Notebook on a nanobody against a PhnA-type bacterial protein

The patch of target surface considered here is mixed in character. Helices supply Arg77, Phe78, Glu80, Ile81, Trp84 and Met112, and loops add Lys29, Leu32, Cys33, Glu34, Gly35, Asn85, Glu86 and Leu113. Greasy and aromatic side chains therefore sit close to several charged ones, mostly acidic. The target is the PhnA protein N-terminal proteobacterial domain-containing protein, from Bacteria; the sequence used may be one domain of it.

Target sequence: MAKGREKHQARLDAIGLLGKDLARRADKKCELCEGKGDLRPYDTAPDEEPSLDTIALFCADCRARLDGRDDPPETLRFLEIAIWNEHPPVQSSARTLIRRVDAPWARAALDML

The binder was a nanobody, a single antibody domain that reaches its target mainly through three loops, CDR1, CDR2 and CDR3. Residues are numbered sequentially along each chain, not by an antibody scheme.

Starting binder: QVQLVESGGGLVQAGASLRLSCAASGSLVGSINAIFGWYRQAPGKQRELVAAISGATDTTNYADSVKGRFTISRDRAKNMVYLQMNSLKPEDTAVYYCNFKVLIGGTIKSSWGQGTQVTVSS

A model of the two together, with the target as the first chain:
């Protein structure tokens, strides 16, 4: 129990240390949609050491989308660019989301991958 | 606004090479949340992506039908995007379009060139 809690806190502390670099990379915007609401670090690879290659800055809406919220497809068109993002945690998250979108534009974008 | 002008198309024999050029201009051309692409459209078919290059890292991707034969590249100093097309086949015959897509404020802005014809005879 004590060692599991210390390991969890150490991970949170490591993610916290990325905060300045993450905000600078993200230009203080959601790295998926460029929205500004309640930006938080999102851990895309919990089995890997936290780094700018595993952590991204996402708004509340995009975290909810990743958690399964069903948004209208036309509000998700930003995914057409985000699936090409240079940063692995953003790219992988965008690709996860676009595969769930039932719309011709999403199928066309996936065919280009 | 981004303006795109393609050049380099023509009539060639199967097995030949061509190099397409896309001259890009406008204030957004250097944006990192952007993608340059080459698309093509053959008569009676839908426009399809041929190759794309990321605005930030020059990471590339290709349609399966052109992998190993076509190469997309970019000259950032000249704002040029190129498509080197080797080992051309009659099925590569199409109008080729340069495309630029950029994410600004959550909205995709897309610009297209007018296209350049590539015809490959057997």
């Amino acid at each position: 129990m004590a060692k599991g809690r210390e390991k969890h806190q150490a991970r949170l502390d490591a993610i916290g240390l990325l905060g300045k670099d993450l905000a600078r990379r993200a230009d203080k915007k959601c790295e998926l949609c460029e929205g500004k609401g309640d930006l938080r670090p999102y851990d895309t690879a919990p089995d890997e050491e936290p780094s700018l290659d595993t952590i991204a800055l996402f708004c509340a809406d995009c975290r909810a989308r990743l958690d399964g919220r069903d948004d209208p497809p036309e509000t998700l068109r930003f995914l057409e660019i985000a699936i090409w993002n240079e940063h692995p945690p953003v790219q992988s998250s965008a690709r996860t989301l676009i595969r769930r979108v039932d719309a011709p534009w999403a199928r066309a974008a996936l065919d280009m991958l | 606004q981004v303006q795109l002008v393609e050049s380099g198309g023509g009539l060639v024999q199967a097995g030949a090479s061509l190099r397409l050029s896309c001259a890009a201009s406008g204030s957004l051309v250097g944006s990192i949340n952007a993608i340059f692409g080459w698309y093509r459209q053959a008569p009676g078919k839908q426009r399809e992506l041929v190759a794309a290059i990321s605005g930030a890292t020059d990471t590339t991707n290709y349609a399966d039908s052109v992998k190993g034969r076509f190469t997309i590249s970019r000259d950032r100093a000249k704002n040029m995007v190129y498509l080197q097309m080797n080992s051309l086949k009659p099925e590569d015959t199409a109008v080729y379009y340069c495309n630029f897509k950029v994410l600004i404020g959550g909205t995709i802005k897309s610009s297209w060139g007018q296209g350049t014809q590539v015809t490959v005879s057997s």

All the structures and binding results below were computed; none was measured at the bench. The starting binder could not be placed on the target with confidence, so its contacts were unknown. Each round altered the parent, meaning the best design so far.

The first round made one swap in the binder's CDR1, p.Ile35Val. Summary for p.Ile35Val: a neutral change in predicted binding, and the parent stayed as it was. Neither version had a trustworthy placement, so no contacts could be compared. Valine is a slightly shorter greasy side chain than isoleucine, and that similarity may be why little changed.

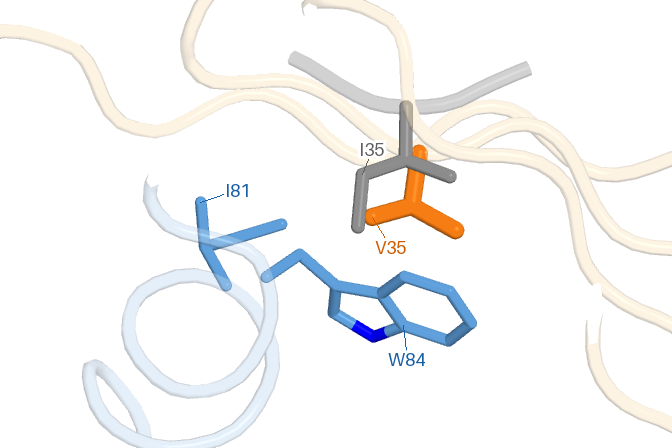
Close-up of p.Ile35Val, with the old side chain in gray, the new one in orange, and the target's Ile81 and Trp84 in blue. Dashes in these pictures mark polar contacts in a single prediction; the text goes by what most predictions agree on, which may be fewer bonds.

The next round combined a swap in each loop: p.Ile35Leu/p.Thr57Asn/p.Leu103Trp. All told, the triple variant was predicted to bind the target no differently, and the parent was kept. The model gave no reliable contacts for any of the three. The swaps may each have been harmless, or a gain may have hidden a loss; the combined result cannot say which.

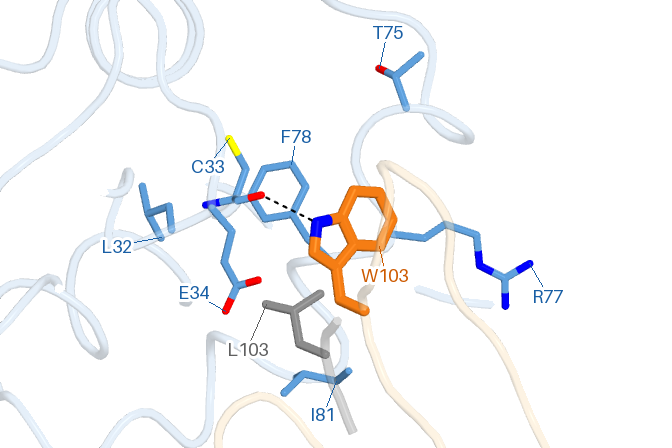
Close-up of p.Leu103Trp from this round, with target residues including Cys33, Phe78 and Ile81.

Attention moved to CDR3 with p.Gly106Leu. In this model, the swap appeared to leave the binder worse at binding the target, so Gly106 stayed. The placement remained uncertain before and after. Glycine has no side chain, whereas leucine adds a bulky greasy one, which may have suited this spot poorly.

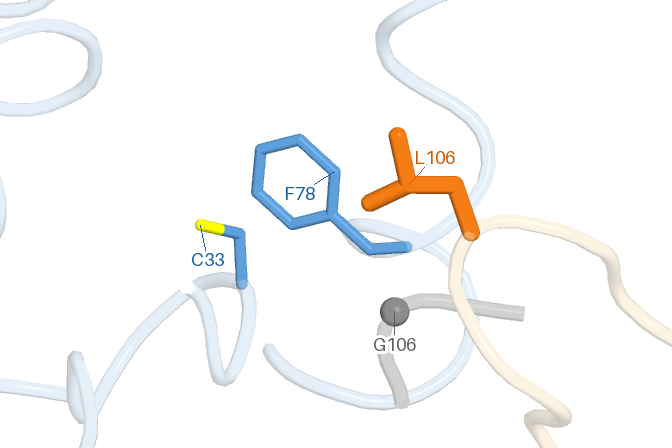
Close-up of p.Gly106Leu, with the target's Cys33 and Phe78.

Another CDR3 position was tested alone with p.Leu103Tyr. With the parent as the baseline, this swap lowered predicted affinity for the target, and Leu103 was retained. There was no dependable interface to inspect. Tyrosine is larger than leucine and carries a polar hydroxyl, which may have been less welcome than a wholly greasy side chain.

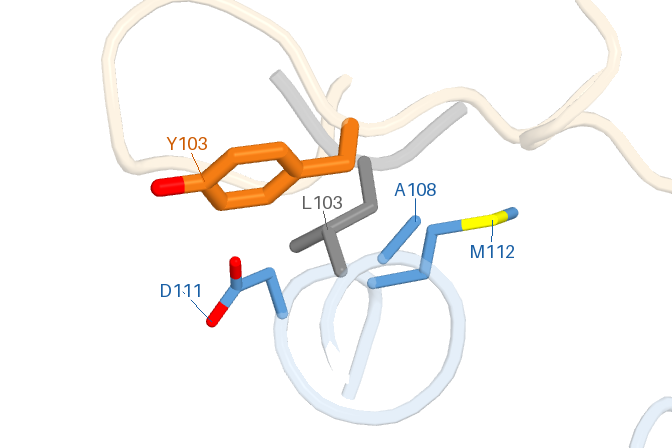
Close-up of p.Leu103Tyr, with the old binder laid onto the new pose and the target's Ala108, Asp111 and Met112 drawn.

The notebook then returned to CDR1 for p.Ile35Met. It would seem that this swap left predicted affinity for the target where it was, and the parent did not change. The contacts were again unresolved. Methionine is longer and more flexible than isoleucine but still greasy, so the position may tolerate some variation in shape.

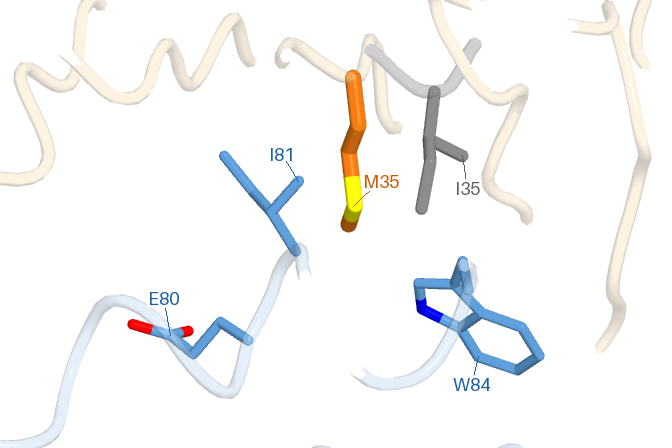
Close-up of p.Ile35Met, with the target's Glu80, Ile81 and Trp84.

In CDR2, the round's single swap was p.Ala56Val. Summary for p.Ala56Val: a setback in predicted binding, so Ala56 was kept. With neither pose reliable, the contacts offered no explanation. Valine is the bulkier of the two, and a lack of room for it is one possibility.

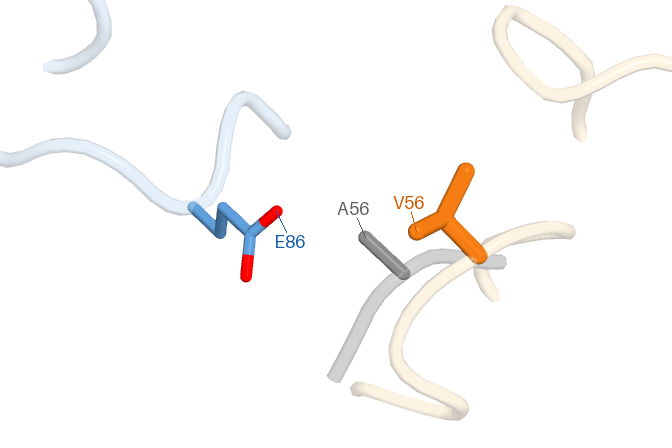
Close-up of p.Ala56Val, with the target's Glu86.

The neighboring CDR2 residue was changed next, by p.Thr57Asp. All told, the variant was predicted to bind the target more weakly, and Thr57 stayed in the parent. No contact could be read with confidence. Aspartate brings a negative charge, and the target patch already holds Glu34, Glu80 and Glu86, so repulsion is a plausible cause.

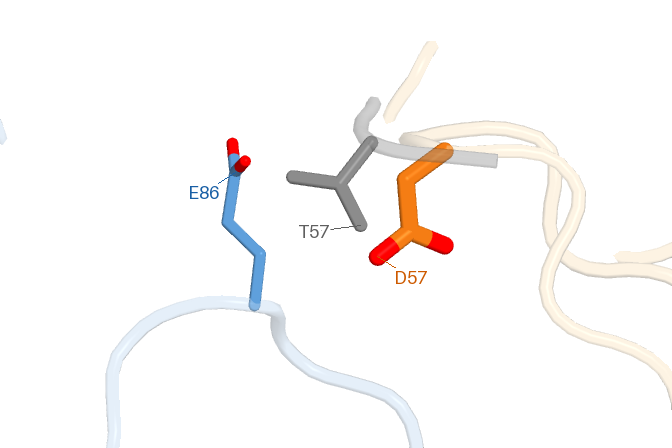
Close-up of p.Thr57Asp, with the target's Glu86.

One CDR1 swap and two CDR3 swaps were then made together: p.Ile35Trp/p.Leu103Ile/p.Gly105Ala. In this model, the combination appeared to leave the binder worse at binding the target, and none of it was carried forward. Tryptophan is far larger than isoleucine, while the other two changes are modest in size. Still, with no clear pose and no separate tests, the loss could not be assigned.

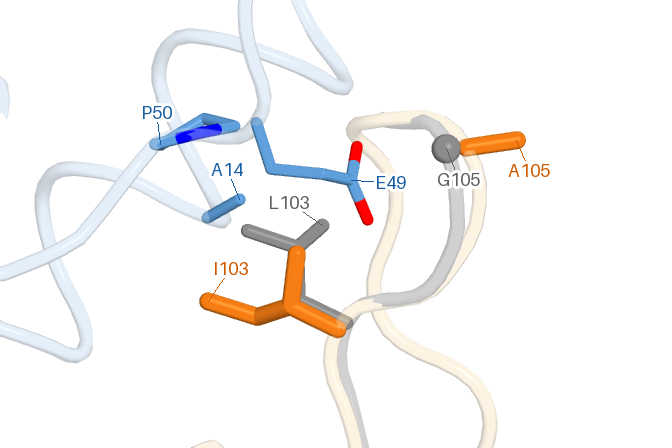
Close-up of p.Leu103Ile and p.Gly105Ala, with the old binder laid onto the new pose and the target's Ala14, Glu49 and Pro50 drawn.

Three CDR2 swaps followed as a set, p.Ala52Lys/p.Ser54Thr/p.Thr57Asp. With the parent as the baseline, the set lowered predicted affinity for the target and was dropped. The interface was still unresolved. Because p.Thr57Asp had also fared worse alone, its added negative charge may have contributed here; the effects of the other two remain unknown.

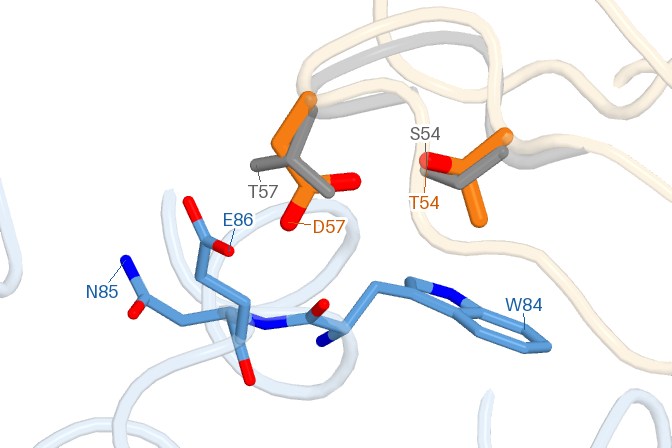
Close-up of p.Thr57Asp and p.Ser54Thr, with the old binder laid onto the new pose and the target's Trp84, Asn85 and Glu86 drawn.

Near the end of CDR2, the round's swap was p.Asn61Ser. It would seem that this swap left predicted affinity for the target higher, and Ser61 entered the parent. The old asparagine had no reliable placement, but the new serine was modelled against the target's Trp84 and Met112. Serine is smaller than asparagine, which may have let the binder sit more comfortably beside those large side chains.

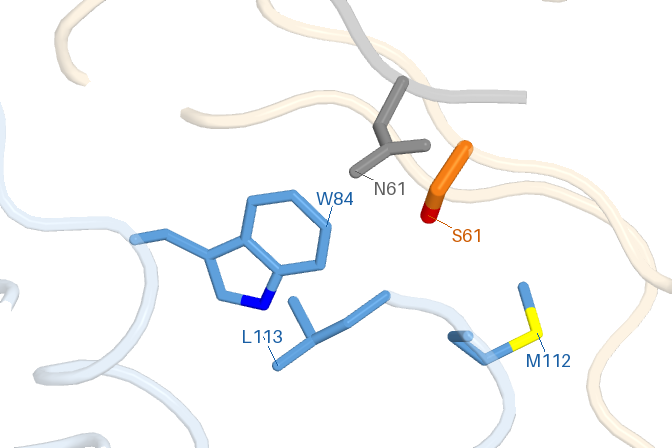
Close-up of p.Asn61Ser, with the target's Trp84, Met112 and Leu113.

From that parent, two CDR2 swaps and one in CDR3 were combined: p.Ala56Arg/p.Ser61Tyr/p.Gly106Met. Summary for the trio: a large setback in predicted binding, so the parent was unchanged. Before the swaps, Ala56 lay at the edge of Glu86, Ser61 rested against Trp84 and Met112, and Gly106 shared a backbone-to-backbone hydrogen bond with Cys33. The variant had no trustworthy pose, so the fate of those contacts was unclear. All three new side chains are much larger, and crowding may have played a part, though no single swap can be blamed.

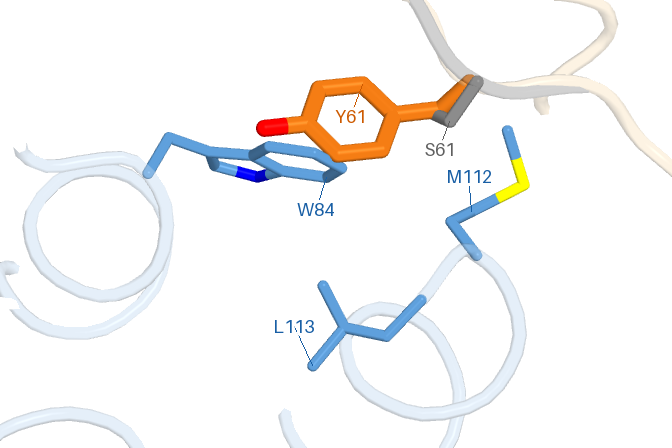
Close-up of p.Ser61Tyr, with the variant laid onto the earlier design's pose and the target's Trp84, Met112 and Leu113 drawn.

The following set placed two swaps in CDR2 and one in CDR3, p.Thr59Val/p.Ser61Tyr/p.Ile108Lys. All told, the variant was predicted to bind the target much more weakly, and it was not kept. In the parent, Thr59 touched Trp84, Ser61 met Trp84 and Met112, and Ile108 lay against Arg77, Phe78 and Ile81. None of the replacements could be placed with confidence. Lysine puts a positive charge where a greasy side chain had been near Arg77, a likely mismatch, but the bulky tyrosine was changed at the same time.

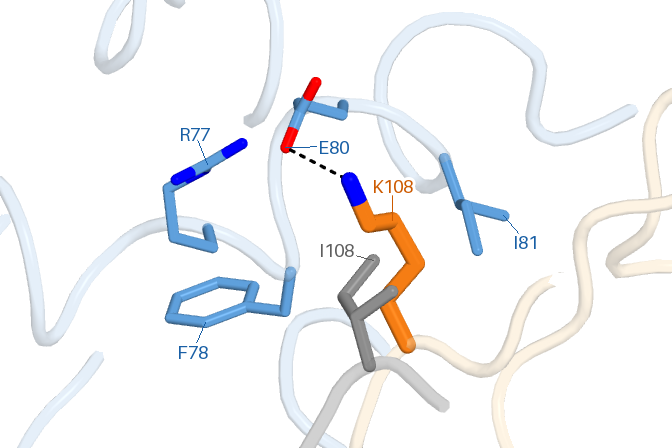
Close-up of p.Ile108Lys, with the target's Arg77, Phe78, Glu80 and Ile81.

CDR3 was then altered at one position by p.Gly106Lys. In this model, the swap appeared to leave the binder better at binding the target, and Lys106 joined Ser61 in the parent. Gly106 had offered only its backbone hydrogen bond to Cys33, which was no longer listed. Lys106 instead laid its side chain against Cys33 and Gly35. Its long, flexible chain with a charged end may suit this loop better than the shorter, wholly greasy leucine tried earlier.

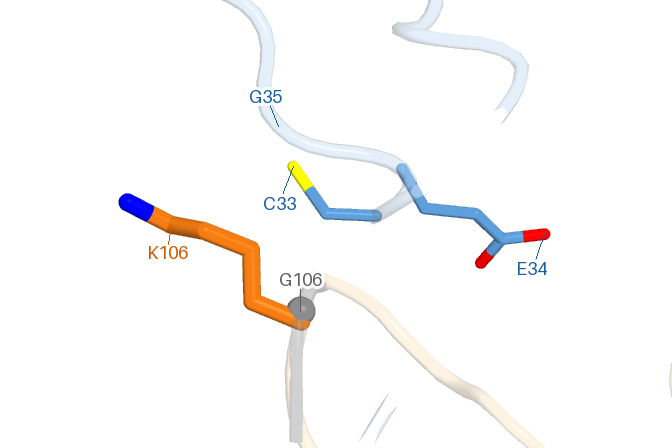
Close-up of p.Gly106Lys, with the target's Cys33, Glu34 and Gly35.

Back in CDR2, the swap was p.Thr57Val. With the parent as the baseline, it lowered predicted affinity for the target, so Thr57 remained. Both side chains rested against Glu86, and Ser61 even gained a hydrogen bond to the backbone of Met112. The listed contacts therefore do not account for the loss. Valine does lack threonine's hydroxyl, and a greasy surface beside an acidic residue may be less favorable.

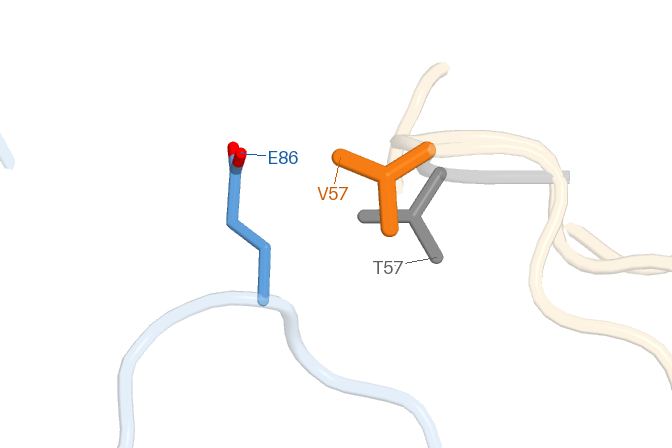
Close-up of p.Thr57Val, with the target's Glu86.

Two CDR1 swaps and one in CDR3 came next: p.Ala34Ile/p.Ile35Val/p.Lys106Ile. It would seem that the trio left predicted affinity for the target far lower, and the parent stood. Ala34 had been only marginally near Ile81, Ile35 had rested on Ile81 and Trp84, and Lys106 had covered Cys33 and Gly35. No confident contacts remained to compare. Since p.Ile35Val alone had been neutral in the starting design, the bulkier residue 34 or the loss of lysine at 106 seems the likelier source, but the two were not separated.

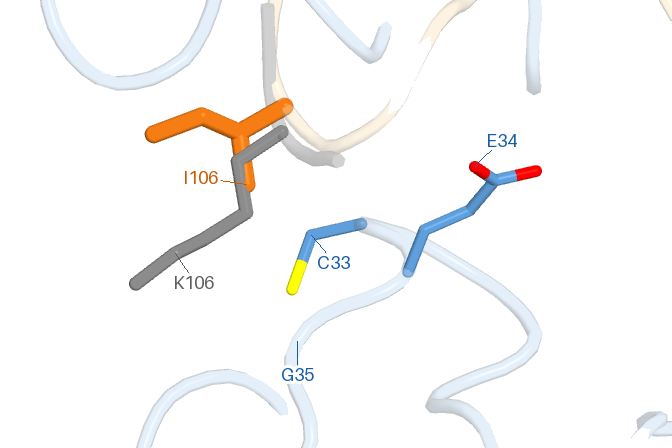
Close-up of p.Lys106Ile, with the target's Cys33, Glu34 and Gly35.

Three swaps were then made within CDR1, p.Ser31Arg/p.Ile32Arg/p.Ile35Val. Summary for the trio: an improvement in predicted binding, and all three were carried forward. Ser31 had made no steady contact, while Arg31 came only marginally near Glu34. Ile32 had grazed Glu86, whereas Arg32 formed a salt bridge with it. Val35 kept the old contacts with Ile81 and Trp84. Elsewhere, Asn33 gained a hydrogen bond to Asn85, Ser61 gained one to the backbone of Met112, and Ile108 reached Glu80, while Thr59 lost Trp84. The opposite charges of Arg32 and Glu86 offer the plainest explanation, though the swaps were not tested apart in this parent.

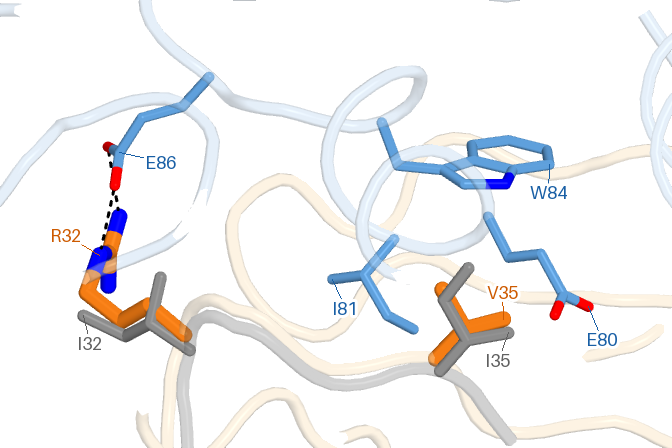
Close-up of p.Ile35Val and p.Ile32Arg, with the target's Glu80, Ile81, Trp84 and Glu86.

The CDR3 swap p.Gly105Asn was made on that parent. All told, the variant was predicted to bind the target more strongly, and Asn105 was kept. Gly105 had made a hydrogen bond to Glu34 through its own backbone; Asn105 instead lay loosely near Cys33, Glu34 and Gly35. Thr59 regained its contact with Trp84. A polar side chain may suit this loop, but such light contacts do not fully explain the gain.

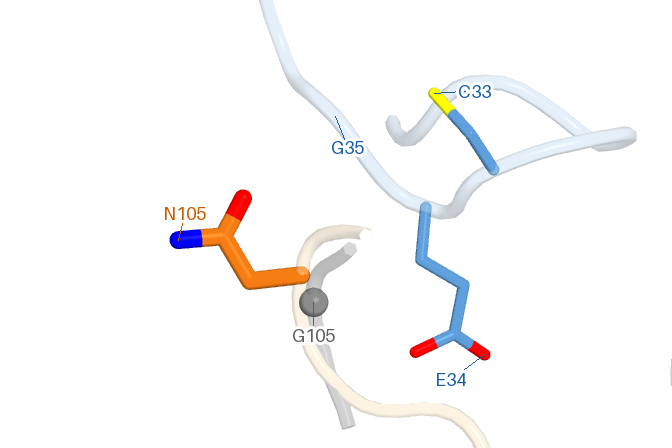
Close-up of p.Gly105Asn, with the target's Cys33, Glu34 and Gly35.

That last variant was the overall best, and its predicted binding was far better than the starting design's. It carried p.Ser31Arg/p.Ile32Arg/p.Ile35Val/p.Asn61Ser/p.Gly105Asn/p.Gly106Lys, and its interface was modelled with confidence.

Final binder: QVQLVESGGGLVQAGASLRLSCAASGSLVGRRNAVFGWYRQAPGKQRELVAAISGATDTTSYADSVKGRFTISRDRAKNMVYLQMNSLKPEDTAVYYCNFKVLINKTIKSSWGQGTQVTVSS

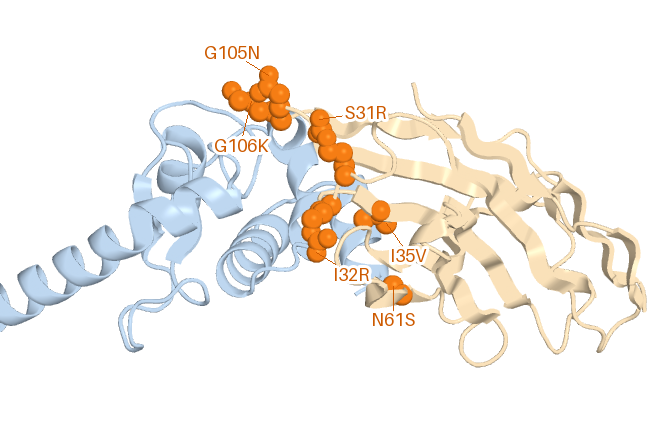
The whole final complex, with the target in pale blue, the binder in pale orange, and the side chains that differ from the start as orange spheres.

The predictions favor a binder that is greasy at the center and polar or charged toward the edges. Around the target's Phe78, Ile81 and Trp84, the modelled interface rests on Val35, Leu103 and Ile108. Position 35 accepted valine or methionine without loss, so a medium-sized greasy side chain is enough there. Leucine is the safer choice at 103, where tyrosine alone was worse. Isoleucine is favored at 108, although lysine was tested there only within a failing set.

Beside Trp84 and Met112, small Ser61 did better than asparagine, and both sets containing tyrosine there did much worse. Thr59 also touches Trp84, and Leu49, from the framework, meets Met112. Near Glu86, the predictions favor Arg32 for its opposite charge, small Ala56 and uncharged, polar Thr57. Valine was worse at 56 and at 57, and aspartate was worse at 57.

Along the loop at Cys33, Glu34 and Gly35, lysine at 106 and asparagine at 105 are favored, while leucine at 106 was worse. Asn33 adds hydrogen bonds to Glu34 and Asn85. Arg31 is less certain: it ended near the target's Lys29, a like charge, and was never tested alone. What to avoid, on these predictions, is bulk at 56 and 61, added negative charge at 57, and a purely greasy side chain at 106.